The binder covers an exposed strand on the target, along with a neighbouring helix, a loop rich in nonpolar residues and part of the N-terminal segment. The target is 2-amino-4-hydroxy-6-hydroxymethyldihydropteridine pyrophosphokinase from Bacteroidales, and the binder is a 72-residue miniprotein. All structures and binding effects here are computed, not measured.

Target sequence: MKQKNKCEYSLFLAMGSNLGEREINIEEAYQRIEKQVGSISSKSAFFYSAPEGFDSKNNFVNTVCEVRTIMSIYEVFSITQDIECQLGRVDKSSSHGYKDRVIDIDLILAGKLIVNSENLIVPHPKFHQRNFVLIPLCEIAPEIIHPIFGKTIKELKSEYDQLLDKQNNLSTEV

Starting binder: QEEEWVQANLEEVDPEEAEELMEESGGDAYIVEVPISELRPILEQVGKSGNPANYALVIYNGKIYRYRLPLQ

Predicted complex (target, then binder):
């Protein structure tokens, strides 16, 4: 096979942290991504979840970044899993068996790739129903097109906002 | 049956042709690798969206195929 002019693509990753120094955990993940996956061409601002109810003390910080890479999506998935493990080292010393996750890294979109194989699903099957992904993603890439739905991120966000408005109206009518 | 749909609608390409198609598309072609039960619905949905490339590449059962998309 000819290796010249290998196509670089835009990979979108969503990250979240709800344990420890949340912003520092995300910045550490960025450094490891740049070393092992590709250059980060764009980062959203941090998105902070509003607490809901009495159990919301551990709010998430969420962000989305764009990574330029030529790496296969399977190699990327393996590396992001390794990064989560490396940064989530609490499991090695935990005395309570808690599932403590310092960082979550999800693959959201990868050019025009559509994969459902080996426990990897890209585009992520639910991101268009999650404001903690949609808001930061829309900030950095509102015009990219979802390869299955054929809609821009801005359109998906608008549709989701309309759905939430309908749900709120229905919940007030009993 | 899904296997019959694959035989009727996908054109197998050898590795050299697949490489040329990927290079020619410059990243505009869809690349699809999903279970056979999802393949037809996804390819039909992708075809409805419109696409500058006239095809998708499909990885299935260790082989590479071309699926021709409808033109706009």
């Amino acid at each position: 096979m000819k290796q010249k002019n290998k196509c670089e693509y835009s990979l979108f990753l969503a990250m979240g942290s709800n344990l420890g120094e949340r912003e520092i955990n995300i910045e550490e993940a960025y450094q490891r991504i740049e070393k092992q996956v590709g250059s980060i061409s764009s980062k959203s601002a941090f998105f902070y979840s509003a607490p809901e109810g009495f159990d919301s003390k551990n709010n998430f910080v969420n962000t989305v970044c764009e990574v330029r890479t030529i790496m296969s999506i399977y190699e990327v998935f393996s590396i992001t899993q390794d990064i989560e493990c490396q940064l989530g080292r609490v499991d090695k010393s935990s005395s309570h068996g808690y599932k403590d996750r310092v960082i979550d890294i999800d693959l959201i979109l990868a050019g025009k790739l559509i994969v459902n194989s080996e426990n990897l699903i890209v585009p992520h099957p639910k991101f268009h129903q999650r404001n903690f992904v949609l808001i930061p993603l829309c900030e950095i890439a509102p015009e990219i097109i979802h390869p299955i739905f054929g809609k821009t991120i801005k359109e998906l966000k608008s549709e989701y906002d309309q759905l939430l408005d309908k749900q709120n109206n229905l919940s007030t009518e009993v | 049956q899904e296997e019959e749909w694959v035989q009727a609608n996908l054109e197998e390409v050898d590795p050299e042709e697949a490489e040329e198609l990927m290079e020619e598309s410059g990243g505009d072609a869809y690349i699809v690798e999903v279970p056979i039960s999802e393949l037809r619905p996804i390819l039909e949905q992708v075809g409805k969206s419109g696409n500058p490339a006239n095809y998708a590449l499909v990885i299935y059962n260790g082989k590479i195929y071309r699926y021709r998309l409808p033109l706009q």

The binder's second strand pairs with the target backbone at K112, I114 and N116. Changes always refer to the binder, and each variant is compared with the parent, the best design so far.

## Variant 1

A29I/Y30F alters the loop before that strand. Binder A29 grazes target K112, while Y30 rests on K112 and P147. Would the variant be preferred over the parent?

Result: Yes, it is predicted to bind better and becomes the parent. Both positions keep their contacts, and binder D28 now packs against target K112 and forms a salt bridge with it. The loop may sit more favorably, though neither change can be credited alone.

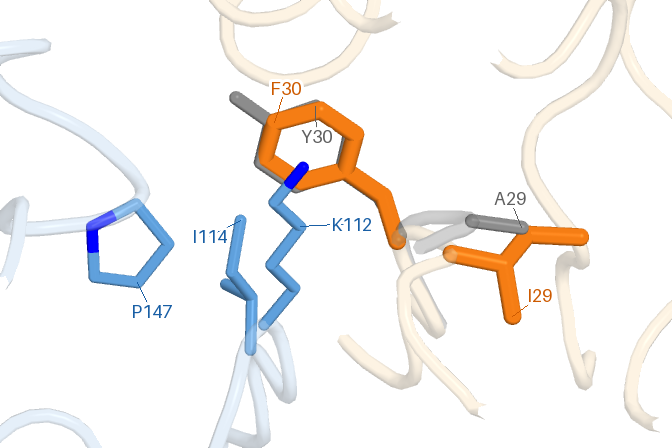
A29I/Y30F near target K112, I114 and P147, with old side chains gray, new ones orange and target residues blue. In every panel, a dashed line is a polar contact in that particular model; the text goes by what most predictions agree on, which may be fewer bonds.

## Variant 2

In V13I/F30Y, binder V13 has no lasting target contact, and F30 lies against target K112 and P147. Would this be a gain or a loss?

Result: Neither, by prediction, so the parent stays. I13 remains out of contact and Y30 keeps the same partners. The hydroxyl seems to matter little, hinting that A29I contributed earlier.

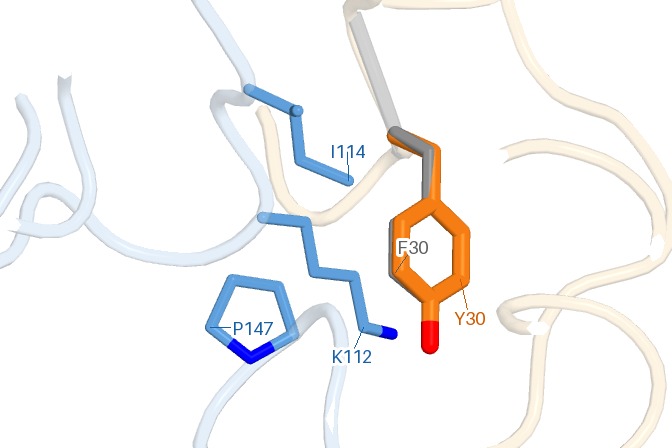
F30Y beside target K112, I114 and P147.

## Variant 3

I42V/I59M shortens binder I42, which packs from the third helix onto target I114, and replaces I59, a strand residue with no steady target contact. Does this weaken the interaction?

Result: Yes, the predicted interaction is far weaker, with no reliable bound arrangement. Valine may cover I114 less well, or methionine may disturb the binder's fold.

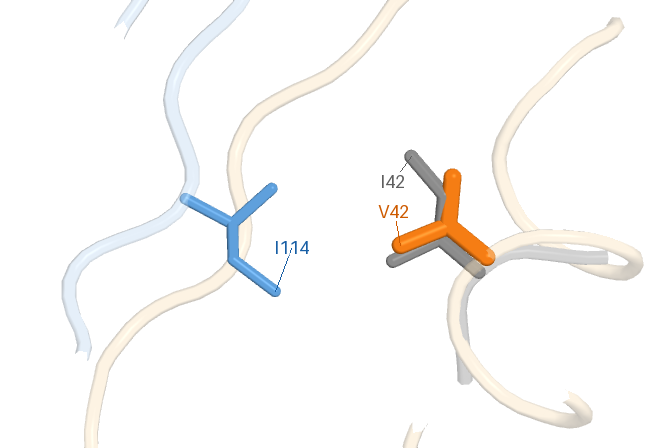
I42V next to target I114.

## Variant 4

F30M/I59M removes the binder's ring from target K112 and P147 and again replaces the noncontacting I59. Does it cost any binding?

Result: Yes, much predicted binding is lost. M30 touches target I114 and P147, and binder N51 bonds to the P147 backbone. However, binder I31 loses its backbone bond to K112, and V34 leaves I114. The strand pairing appears to fray, and either methionine could be responsible.

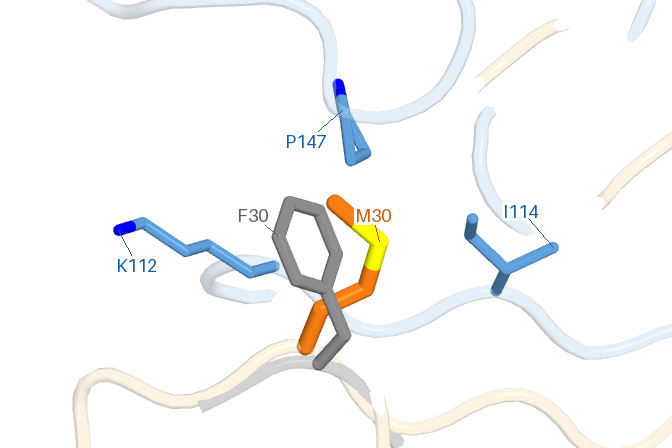
F30M among target K112, I114 and P147.

## Variant 5

G26W/E33F replaces binder G26, a loop residue brushing target C7, and E33, which hydrogen-bonds to target Y74 and pairs through its backbone with I114 and N116. Does this sacrifice binding strength?

Result: Yes, predicted strength falls sharply, and the binder's placement becomes uncertain. Phenylalanine cannot reproduce the bond to Y74, and tryptophan may strain a turn that suits glycine.

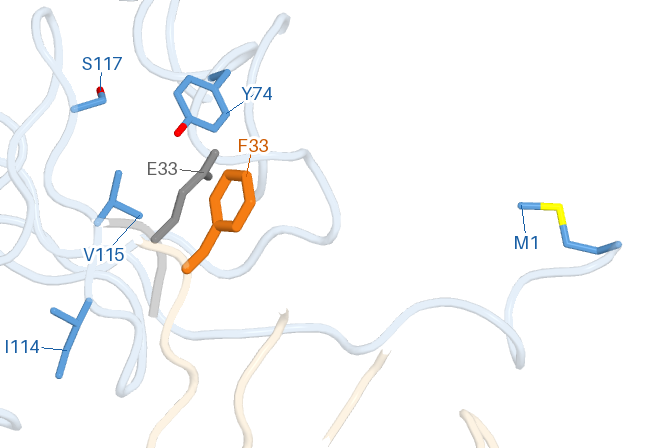
E33F with target Y74, I114, V115 and S117.

## Variant 6

E38N/N51Y changes binder E38, hydrogen-bonded to target N116, and N51, hydrogen-bonded to target K112. Is there any binding benefit?

Result: None; it is a large predicted liability. N38 only skims N116, while Y51 packs on target K112 and I145. Both hydrogen bonds disappear, but that need not be the cause, since a bulky ring may also fit poorly here.

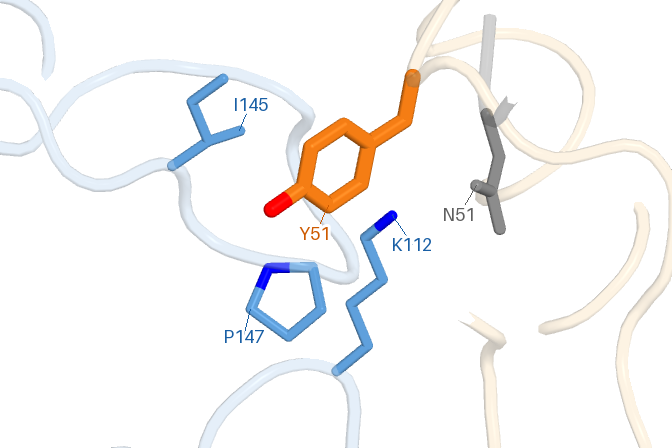
N51Y near target K112, I145 and P147.

## Variant 7

F30M/I31Y replaces binder F30, on target K112 and P147, and I31, which pairs with the K112 and I114 backbone and touches L113. Would it be preferred over the parent?

Result: No, the parent is predicted to bind far better, and the variant finds no dependable position. Tyrosine may crowd the paired strands, although F30M, now in a second poor variant, is also suspect.

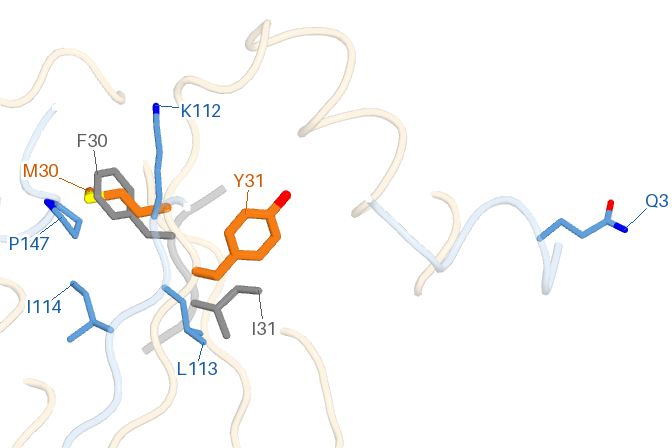
F30M/I31Y beside target K112, L113, I114 and P147.

## Variant 8

M22T/V32Y changes binder M22, a helix residue grazing target C7, and V32, a strand residue resting on target I114. Would this be a gain or a loss?

Result: A large predicted loss, with no convincing complex. Tyrosine may be too big for the space over I114, and threonine may destabilize the helix.

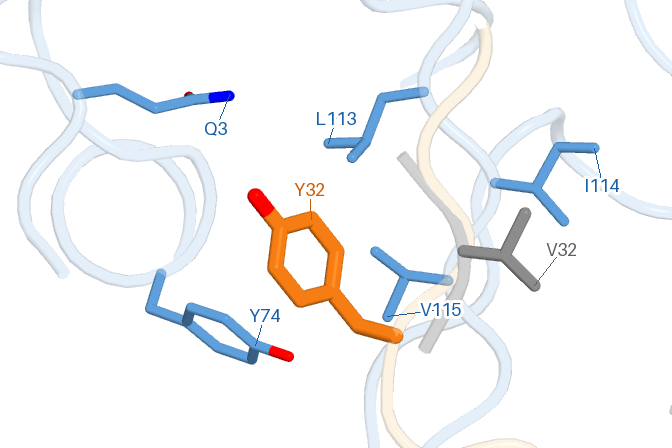
V32Y near target Y74, L113, I114 and V115.

## Variant 9

M22Y/N51Q revisits binder M22, in slight contact with target C7, and N51, hydrogen-bonded to target K112. Does it weaken the interaction?

Result: No, the predicted interaction tightens, and this becomes the parent. Y22 packs on C7 and hydrogen-bonds to its backbone. Q51 leaves K112, lies against target I145 and G150, and bonds to the P147 backbone. Both residues seem to reach surface their predecessors underused, though their shares are unresolved.

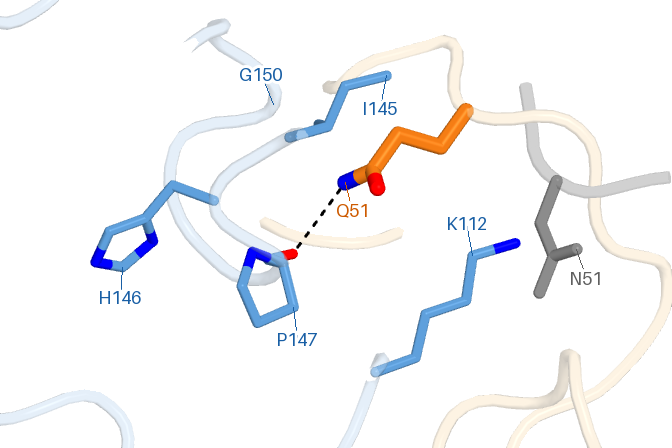
N51Q with target K112, I145, P147 and G150.

## Variant 10

I31V/E38D shortens binder I31, the pairing residue against target L113, and E38, which bonds to target N116. Does it cost any binding?

Result: No, predicted binding holds, and the parent stays. V31 keeps the pairing and the L113 contact, as suits a strand-favoring residue. D38 hardly reaches N116, and binder Y22 loses its bond to target C7, so neither hydrogen bond seems essential.

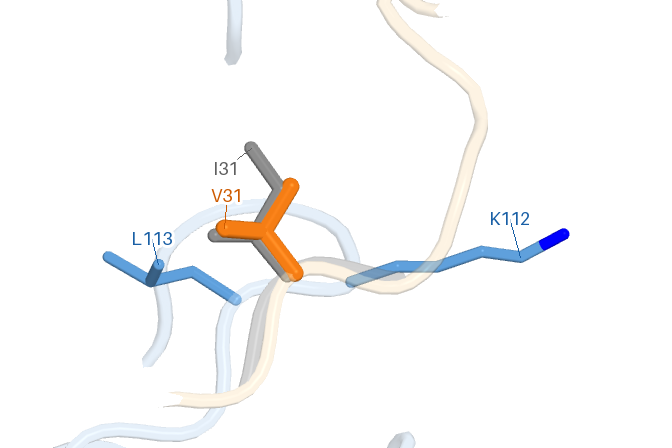
I31V beside target K112 and L113.

## Variant 11

D28Y/V46A replaces binder D28, salt-bridged to target K112, and V46, a helix residue lightly touching target I114 and P147. Does this sacrifice binding strength?

Result: Yes, predicted strength drops steeply, and no trustworthy pose emerges. Tyrosine lacks the charge that complements K112, while alanine may leave a gap beneath the helix.

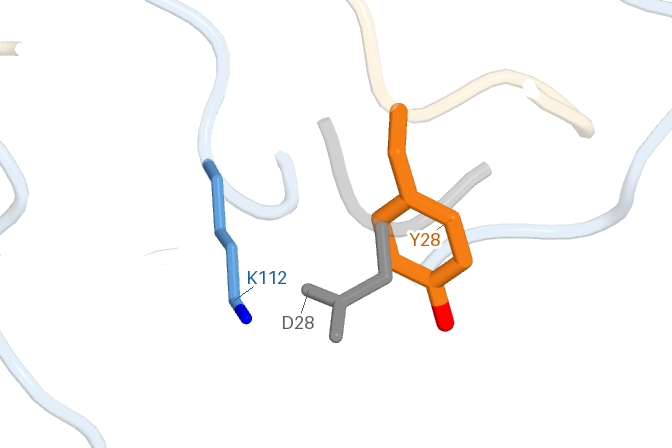
D28Y next to target K112.

## Variant 12

E33A/Q45W trims binder E33, whose side chain bonds to target Y74 and touches S117, and enlarges Q45, which rests on target I148. Is there any binding benefit?

Result: None; predicted binding is far worse. A33 keeps the backbone pairing but loses Y74 and S117, and W45 only grazes I148. Binder Y22 also loses its C7 bond, and Q51 leaves target G150. Pairing alone appears insufficient, though the tryptophan may share the blame.

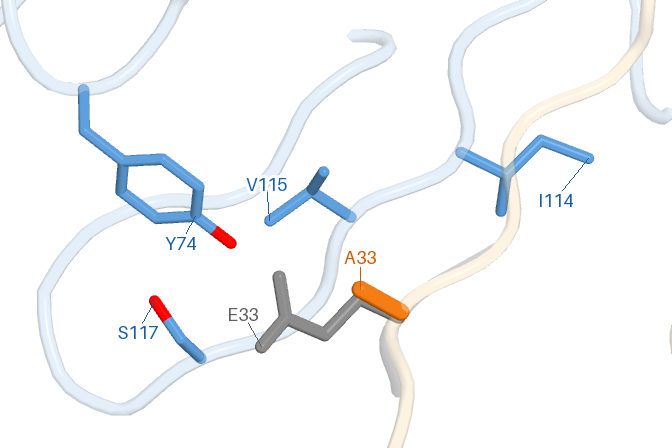
E33A with target Y74, I114, V115 and S117.

## Variant 13

E23D/I31M changes binder E23, which brushes target N5 and C7, and I31, the pairing residue on target L113. Would it be preferred over the parent?

Result: No, neither is predicted to bind better, so the parent stays. D23 loses touch with the target, and M31 keeps the backbone bonds without packing on L113. The backbone probably matters most at position 31.

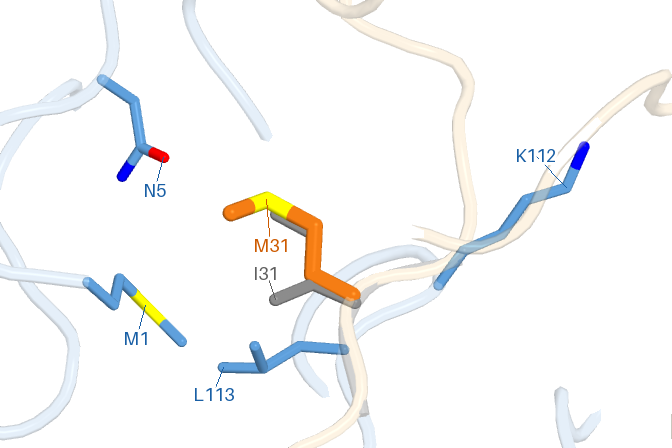
I31M near target K112 and L113.

## Variant 14

P35K/S49L replaces binder P35, packed on target N116 just past the strand, and S49, which skims target G150. Would this be a gain or a loss?

Result: A predicted loss. L49 packs on G150, and binder Q45 bonds to the target I148 backbone. But K35 barely meets N116, binder V34 leaves target I114 and V115, and D28 no longer packs on K112. Proline's rigidity may help hold the strand's end in place, though the leucine could also shift the binder.

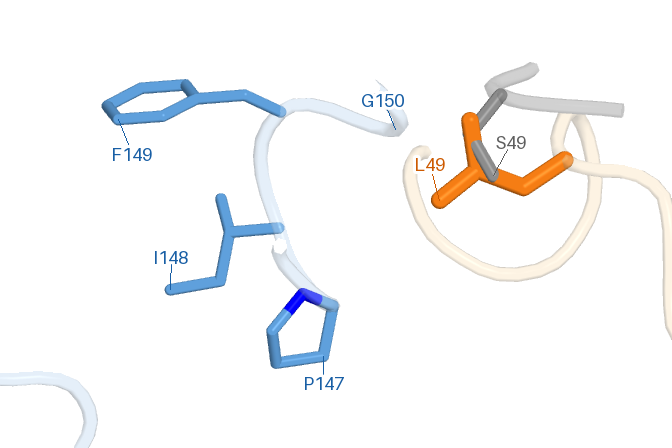
S49L beside target P147, I148, F149 and G150.

## Variant 15

F30I/Q45N shrinks binder F30, on target K112 and P147, and Q45, on target I148. Does it weaken the interaction?

Result: Yes, the predicted interaction weakens. I30 keeps only K112, and N45 scarcely reaches I148. Binder Q51 trades its packing on target I145 and G150 for a bond to K112. The smaller side chains probably leave this target loop less well covered.

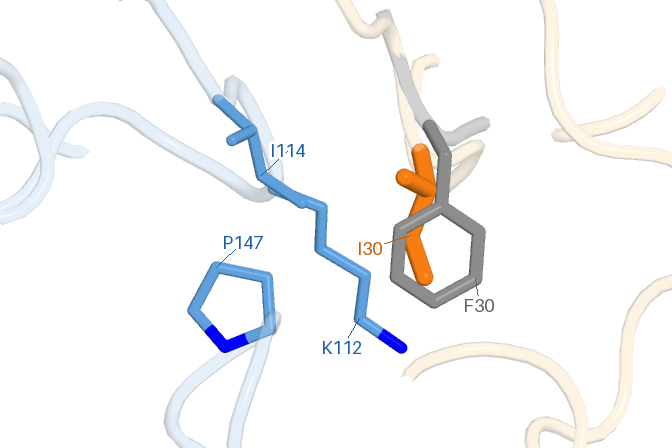
F30I among target K112, I114 and P147.

## Variant 16

Y22R/E33D replaces binder Y22, packed on and bonded to target C7, and shortens E33, which engages target Y74, I114, N116 and S117. Does it cost any binding?

Result: Yes, the predicted cost is large. R22 makes no lasting contact, and D33 keeps the Y74 bond but loses its backbone pairing. Binder F30 leaves target K112 and P147, I31 loses its K112 bond, and F30 and V32 now pair with I114. The strand seems to slip out of register, perhaps because aspartate has less reach, though Y22R may contribute.

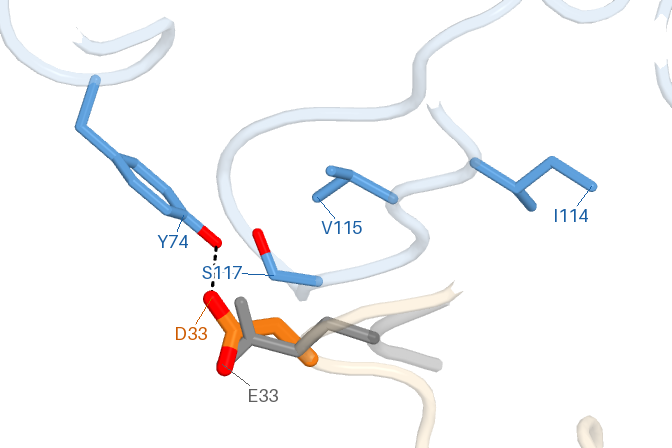
E33D with target Y74, I114, V115 and S117.

## What the target wants

The best design is variant 9, which carries M22Y/A29I/Y30F/N51Q. It is predicted to bind far better than the starting binder, with a confidently modelled interface.

Final binder: QEEEWVQANLEEVDPEEAEELYEESGGDIFIVEVPISELRPILEQVGKSGQPANYALVIYNGKIYRYRLPLQ

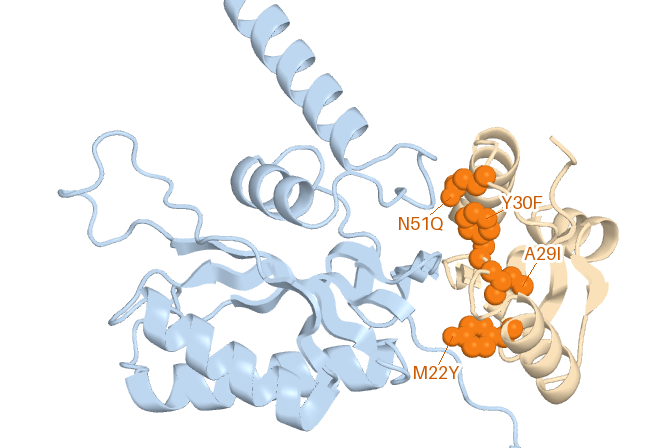
The final complex, with the target pale blue, the binder pale orange and side chains that differ from the start as orange spheres.

The predictions favor a binder whose residues 31 and 33 pair in register with target K112, I114 and N116. Position 31 accepts isoleucine, valine or methionine, while 33 does best as glutamate reaching target Y74. Binder V32, V34 and I42 provide aliphatic cover for target I114, and P35 rests on N116.

Around this core, the models favor an acid at 28 for target K112, isoleucine at 29, and phenylalanine or tyrosine at 30 against K112 and P147. They also favor tyrosine at 22 for target C7, and glutamines at 45 and 51 along the target loop from I145 to G150. Binder positions 13, 23 and 38 tolerate conservative changes.

Because changes came in pairs, individual blame is tentative. Still, the predictions argue against aromatic residues at 31 to 33, losing the ring at 30 or the charge at 28, shrinking 42 or 46, and methionine at 59. New contacts at the rim do not appear to repay a loosened central strand.